Interviewer: What chemical problem does this site on muconolactone delta-isomerase from Pustulibacterium marinum pose?

Designer: It mixes greasy side chains with acidic ones and with loops offering backbone hydrogen bonds, so a binder has to cover nonpolar surface while satisfying polar groups close by. Every structure and outcome here is computed by prediction rather than measured.

Interviewer: The target is: MVIELQHLLWLINYNLNKTMKNVIVDIVAHATQIPNFEELLPLENQVVSNWKKEGLLEQLYLKHDTTGVFLVFSDLKQSKVEELIKTLPLYQFFEKIEINTVEKQF

The starting minibinder, 65 residues long, is: MAEIIAELRRLEPRFSPKNRARYERMLNLLERMAAEAEEDGDEDARQFAIWFARVVLKYAEEVLQ

Predicted structure:
């Protein structure tokens, strides 16, 4: 049986490429228009904190104009990310949710 | 950030009684977030509190015109 170095290199590169992917979620929500935002925000933050602790969420970007966030998940299936987003207390108030799987260059 | 919260609290008398109650709840949350961030030495939490302060200011601007 012959195992070529090219096959091993392909496996290594495939795994490195796979770990260099993220799922980015663009959420639009207008906090001032959400009637109980200040009551739900601490609950939202707890869910996000748990995702961070579990290694599911790698980054959170707060939009400077306060109209939402960007969430950067690890290399998960988009269907899994959709499930996670639906567990957010503020989910029903999100005006736009856009999910993109991306390759991290640096 | 005590200075930001103090300035936001100075706007409180300009609100109607109903809107003032909600505004005060927002300010109380902001104050707790800022205090917890400082206690934990958590720079990410401090930046989040600053972001929420901008939300509170935007609410005041929209309500008070």
């Amino acid at each position: 049986m012959v195992i070529e170095l090219q096959h091993l290199l392909w496996l290594i590169n495939y795994n490195l490429n796979k770990t260099m992917k993220n799922v980015i979620v663009d959420i639009v929500a207008h906090a001032t228009q959400i009637p109980n935002f200040e009551e739900l925000l601490p609950l939202e933050n707890q869910v996000v904190s748990n995702w961070k602790k579990e290694g599911l969420l790698e980054q959170l970007y707060l939009k400077h104009d306060t109209t939402g966030v960007f969430l950067v998940f690890s290399d998960l299936k988009q269907s899994k990310v959709e499930e996670l987003i639906k567990t957010l207390p503020l989910y029903q108030f999100f005006e736009k949710i856009e999910i993109n799987t991306v390759e991290k260059q640096f | 950030m005590a200075e930001i919260i103090a300035e936001l609290r100075r706007l409180e008398p300009r609100f109607s009684p109903k809107n003032r109650a909600r505004y005060e709840r927002m300010l109380n949350l902001l104050e707790r977030m800022a205090a917890e961030a400082e206690e934990d030495g958590d720079e990410d939490a401090r930046q989040f509190a600053i972001w929420f302060a901008r939300v509170v200011l935007k609410y005041a601007e929209e309500v008070l015109q």

How do they meet?

Designer: The binder's second helix lies by the target's E38 and P42. Its third runs from the target's L41 and L62 across to T66 and T32.

Interviewer: What does the replacement R54L do on that third helix?

Designer: Predicted affinity is much lower. Both arginine and leucine only graze the target's H64 and T66, and the binder's R25 gains a salt bridge to the target's E39. The contacts don't explain the loss, though leucine may suit this polar loop poorly.

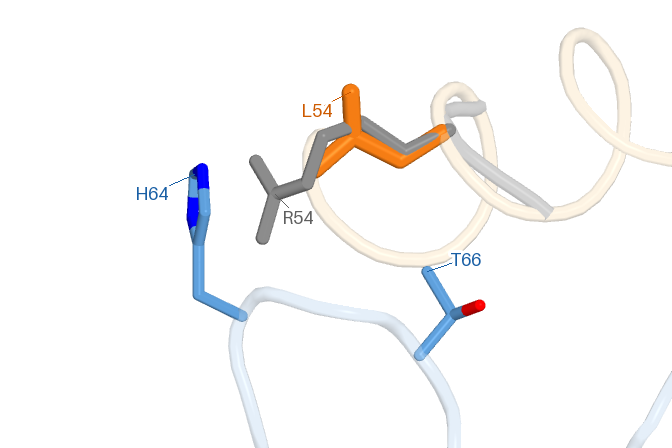
R54L near the target's H64 and T66, with the old side chain gray, the new one orange and target residues blue. Dashes in these pictures mark polar contacts in a single prediction; some don't hold up in repeat predictions, and the text doesn't count them.

Interviewer: And D44K, in the same helix?

Designer: It underperforms in silico. The aspartate just reaches the target's K52, and lysine puts a positive charge beside that one. Repulsion is the likely cost, even with the R25 salt bridge to the target's E39 appearing again.

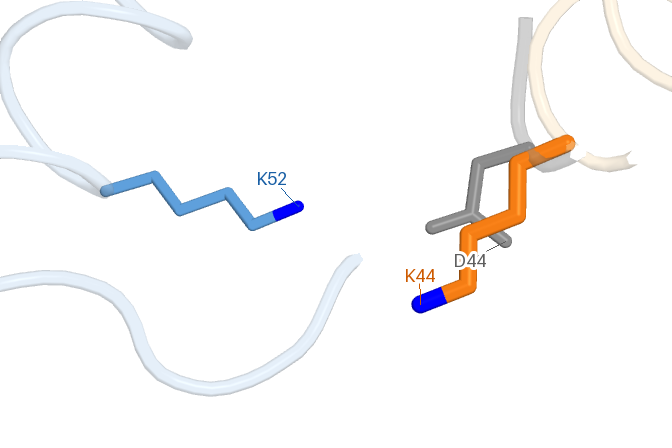
D44K beside the target's K52.

Interviewer: What about Y59V?

Designer: That is predicted to be strongly deleterious. Valine still rests against the target's T32, as tyrosine does, but the binder's V55 loses the target's A31, while R54 picks up H64. The ring may help seat this end of the helix.

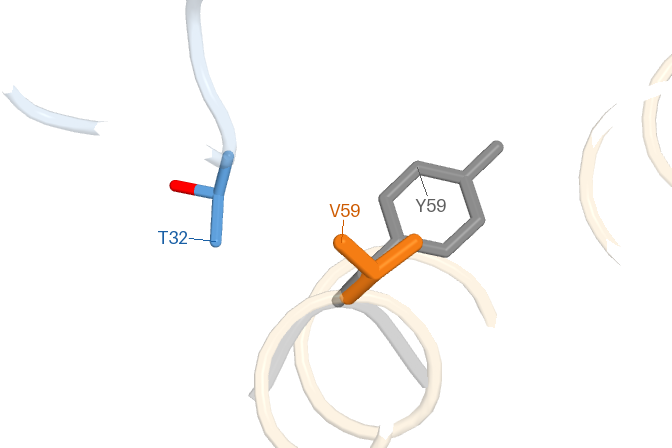
Y59V with the target's T32.

Interviewer: How does F52R fare?

Designer: It is predicted to be highly damaging. The phenylalanine lies against the target's F37 and L41, and with arginine no reliable binding arrangement emerges. Burying a charge on that greasy patch is probably costly.

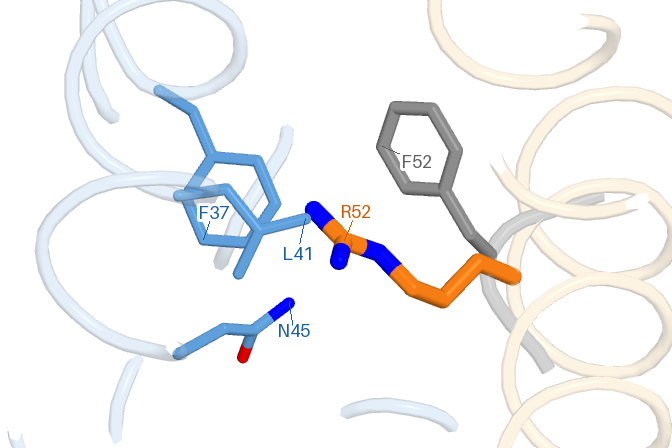
F52R laid onto the earlier design's pose, with the target's F37, L41 and N45.

Interviewer: What happens with L57Q?

Designer: This design outperforms the start in silico and becomes the best design so far. Neither residue makes lasting contact with the target, so the interface offers no explanation. A polar side chain may simply sit better at this spot on the third helix.

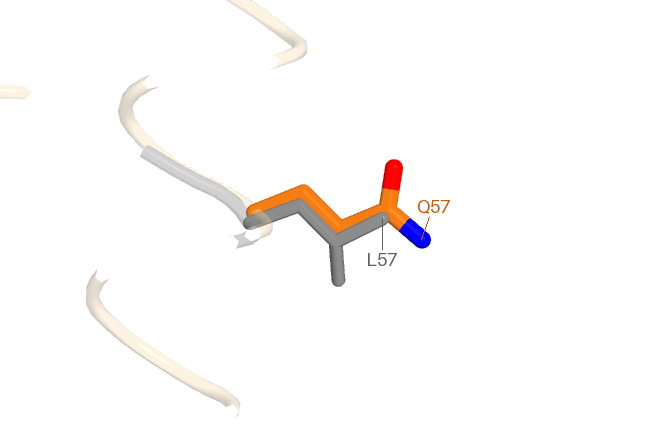
L57Q, with no target residue close enough to draw.

Interviewer: And A53G on top of that?

Designer: It is predicted to be beneficial, and is carried forward. Neither alanine nor glycine holds on to the target, but the neighbouring R54 now leans on the target's H64. Glycine usually destabilizes helices, yet losing the methyl might allow a useful local adjustment.

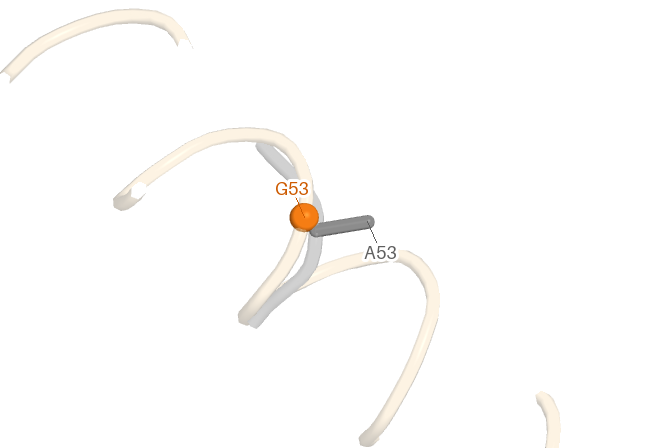
A53G, with no target residue near enough to show.

Interviewer: What does F52Y do?

Designer: Predicted affinity is higher, so it joins L57Q and A53G in the best design so far. Tyrosine keeps the ring against the target's F37 and L41, while R54 stops leaning on H64. The hydroxyl has no identified partner, so the contacts leave the gain unexplained.

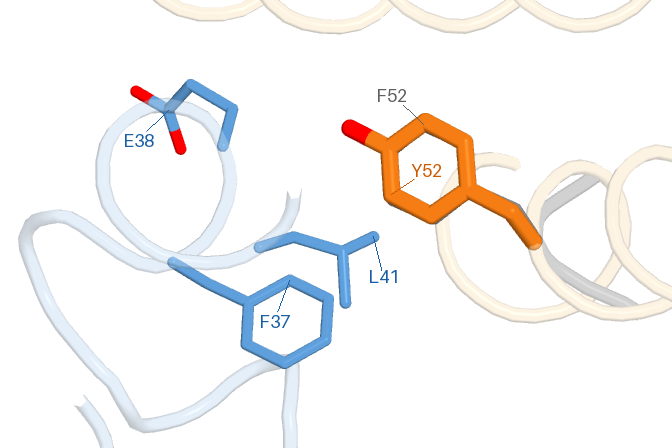
F52Y with the target's F37, E38 and L41.

Interviewer: How about E62H, near the binder's C-terminus?

Designer: It underperforms badly in silico. The glutamate both touches the target's T32 and hydrogen bonds to it, whereas the histidine design has no dependable pose. A shorter, stiffer side chain may be unable to reproduce that bond.

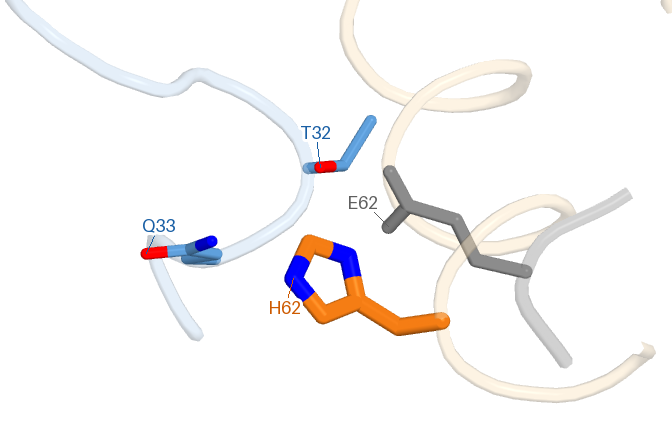
E62H laid onto the earlier design's pose, with the target's T32 and Q33.

Interviewer: What comes of V55S?

Designer: It is predicted to be deleterious. Valine nestles against the target's A31 and T66, but serine only skims T32 and T66, and the binder shifts. Its R22 gives up the target's E38 and I34 for the T32 backbone, while its M26 meets T32 and its L29 meets F37. Valine's nonpolar bulk seems to hold the helices in register.

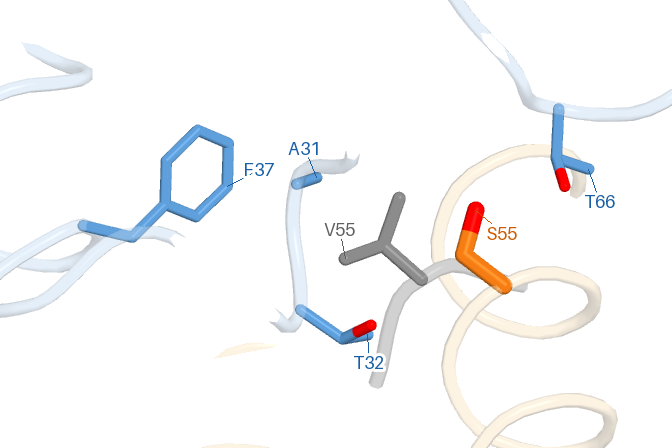
V55S with the target's A31, T32, F37 and T66.

Interviewer: And F48R?

Designer: Predicted affinity is lower. Phenylalanine spans the target's L41, N45 and L62, and arginine keeps only L62. The binder's W51 gains the target's F37, but that apparently cannot replace the ring's broad coverage.

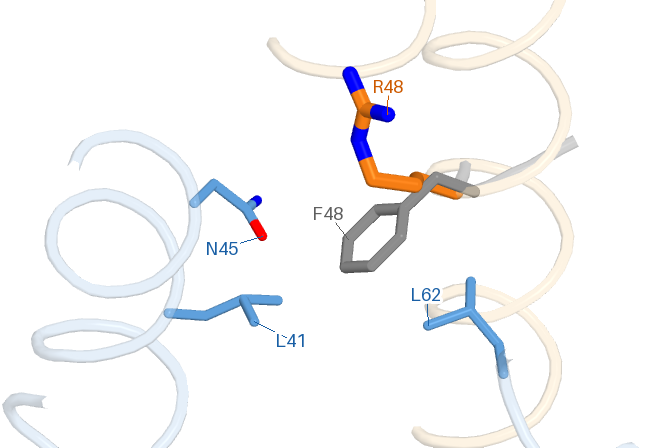
F48R with the target's L41, N45 and L62.

Interviewer: What about Y59S?

Designer: That underperforms the best design so far in silico. Where tyrosine lies against the target's T32, serine hardly reaches it. It is probably too small to cover the threonine's methyl group.

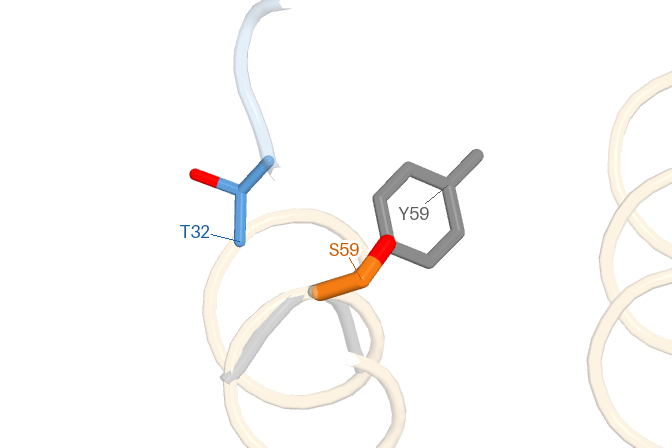
Y59S with the target's T32.

Interviewer: How does Y52M turn out?

Designer: It is predicted to be severely damaging. Methionine keeps the target's F37 but loses L41, although the binder's W51 gains F37 and R54 gains H64. Taken with the other residues tried here, this suggests that being nonpolar is insufficient and a flat ring is what bridges the patch.

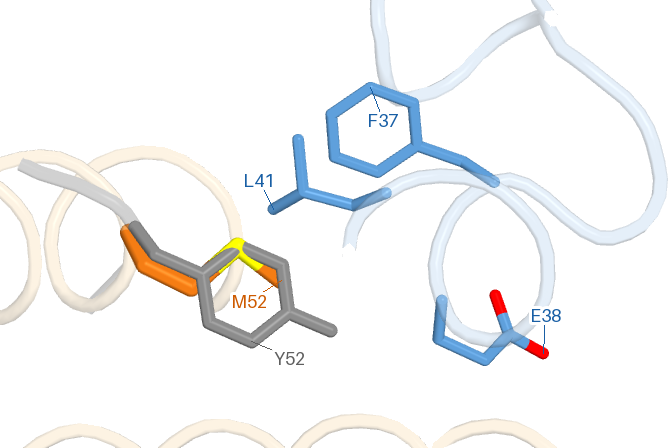
Y52M with the target's F37, E38 and L41.

Interviewer: And W51Y next door?

Designer: Predicted affinity falls. Tyrosine still contacts the target's L62 and T66, and the binder's R54 now meets T66 too, but tryptophan's hydrogen bond to the backbone of the target's K63 disappears. The indole NH seems placed for a bond that the tyrosine hydroxyl misses.

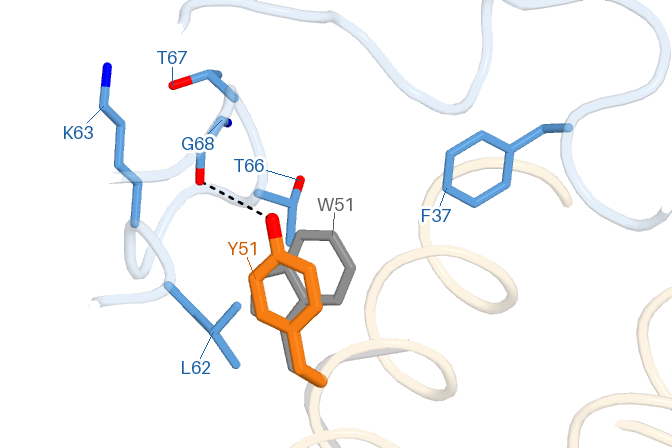
W51Y with the target's F37, L62, K63, T66, T67 and G68.

Interviewer: What does F48L give?

Designer: It is predicted to be deleterious. Leucine retains the target's N45 and L62 but loses L41, even as the binder's W51 gains F37 and R54 gains H64. Both replacements at 48 drop L41, so the ring's reach probably matters.

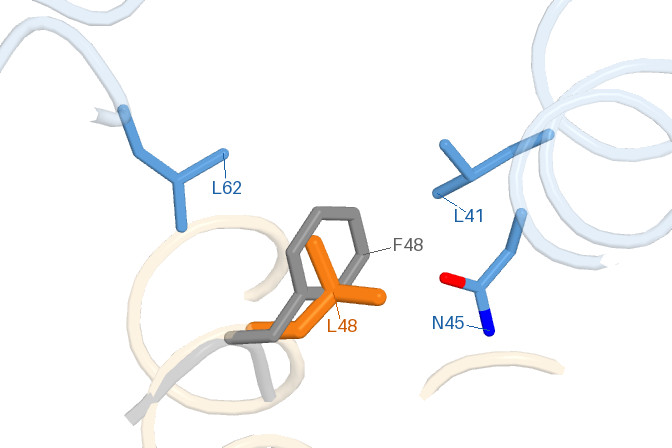
F48L with the target's L41, N45 and L62.

Interviewer: What is the effect of K58R?

Designer: It falls far short of the best design so far in silico. Lysine lies along the target's T32, and with arginine the complex cannot be placed with confidence. The charge is unchanged, so the broader guanidinium group may be the problem, though no contact shows this.

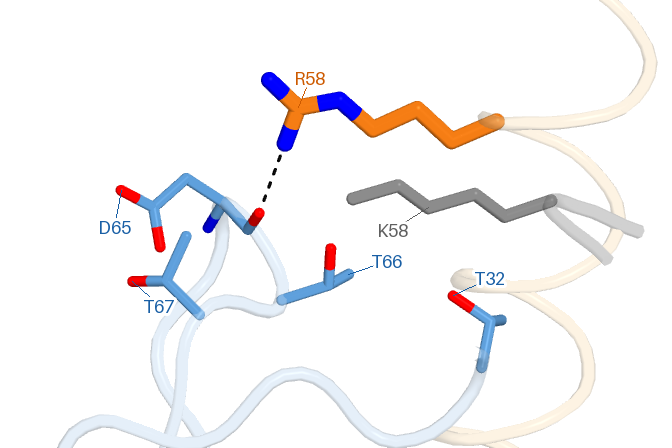
K58R with the target's T32, D65, T66 and T67.

Interviewer: And Y59I?

Designer: Predicted affinity is lower. Isoleucine still touches the target's T32, but the binder's E62 loses both its contact and its hydrogen bond there. New contacts from W51 to the target's F37, R54 to H64 and K58 to the D65 backbone don't compensate. Like valine, it keeps its own contact while a neighbour's slips.

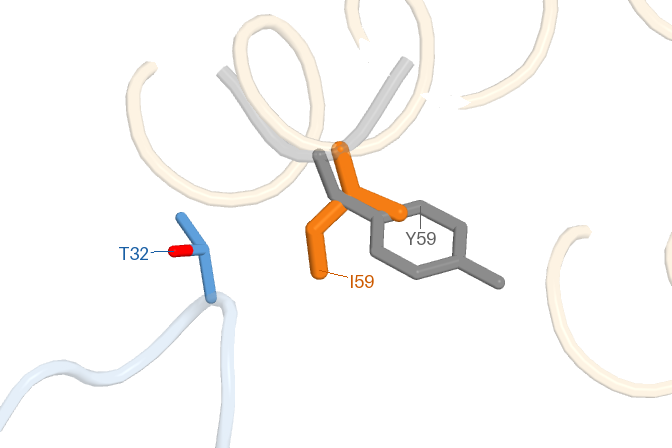
Y59I with the target's T32.

Interviewer: What about Y59R?

Designer: That is predicted to be very damaging. Tyrosine's contact with the target's T32 gives way to a complex with no trustworthy pose. Small, branched and long charged residues all trail tyrosine, which suggests that the ring's shape counts.

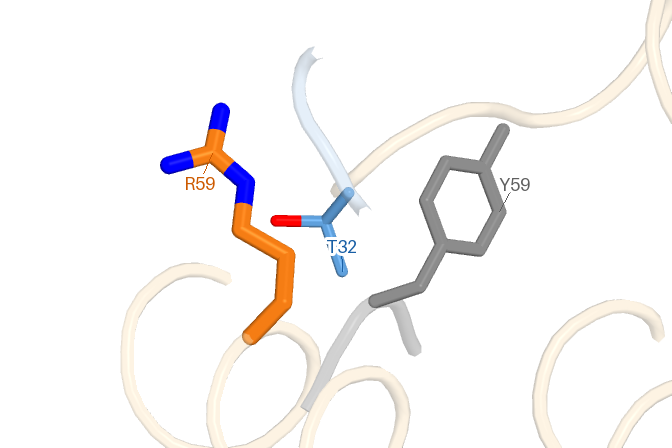
Y59R with the target's T32.

Interviewer: How does R22I do on the second helix?

Designer: Predicted affinity drops sharply. Arginine lies against the target's E38, forms a salt bridge with it and hydrogen bonds to the I34 backbone. Isoleucine can make neither polar interaction and only brushes E38. The binder's R25 settles against E38, apparently without making up the loss.

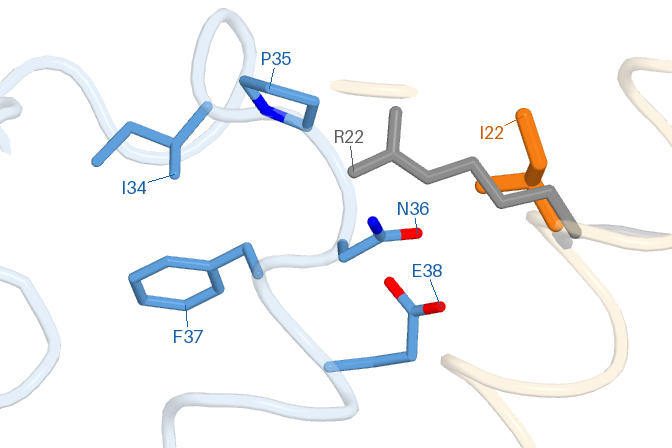
R22I with the target's I34, P35, N36, F37 and E38.

Interviewer: And R54V?

Designer: It underperforms in silico. In the best design so far, R54 hydrogen bonds to the backbone of the target's H64, whereas valine rests on T66. The binder's K58 leaves the target's T32 to bond with T66 and the D65 backbone. As with leucine, a nonpolar residue seems a poor match for this loop.

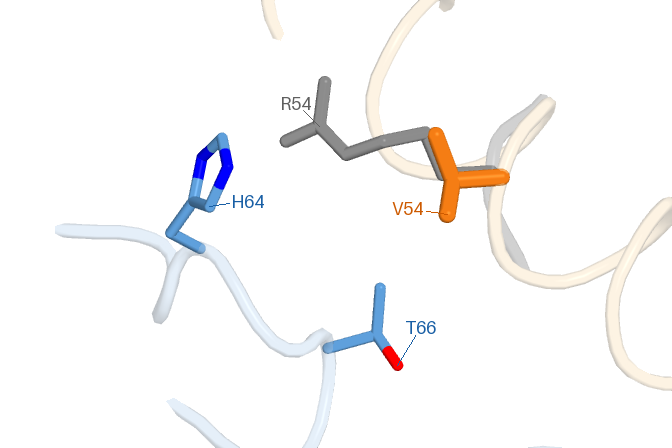
R54V with the target's H64 and T66.

Interviewer: Which design is best overall?

Designer: The one carrying F52Y+A53G+L57Q, which far outperforms the start in silico and has a confidently predicted interface. Its sequence is: MAEIIAELRRLEPRFSPKNRARYERMLNLLERMAAEAEEDGDEDARQFAIWYGRVVQKYAEEVLQ

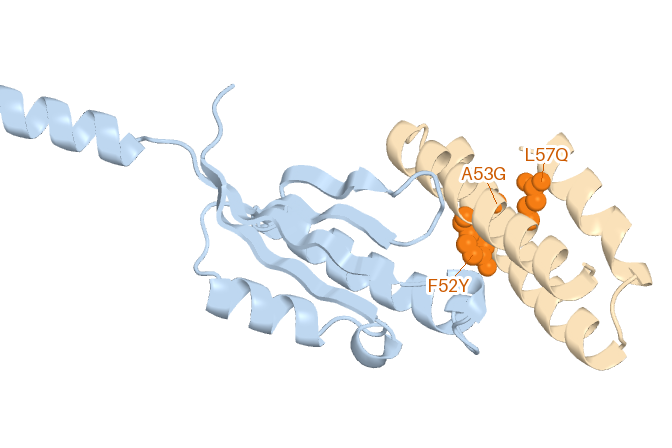
The whole final complex, with the target pale blue, the binder pale orange and side chains that differ from the start as orange spheres.

Interviewer: So what does this target want from a binder?

Designer: The predictions favor three aromatic residues on the third helix: F48 across the target's L41, N45 and L62, W51 on L62 and T66 with a bond to the K63 backbone, and tyrosine, ahead of phenylalanine, at 52 over F37 and L41. The binder's nonpolar V55 fits against the target's A31 and T66, while its K58, Y59 and E62 surround T32 with a slender chain, a ring and a hydrogen-bond acceptor.

They also favor arginine at binder position 22 for the target's E38 and I34 backbone, and at 54 for the H64 backbone. The binder's R25, M26 and L29 contact E38 too, but are untested. Away from the interface, G53 and Q57 help for uncertain reasons.

The things to avoid, by these predictions, are shrinking the rings or swapping them for arginine, giving up the polar anchors, putting serine at 55 or arginine at 58, and placing a positive charge at binder position 44 beside the target's K52.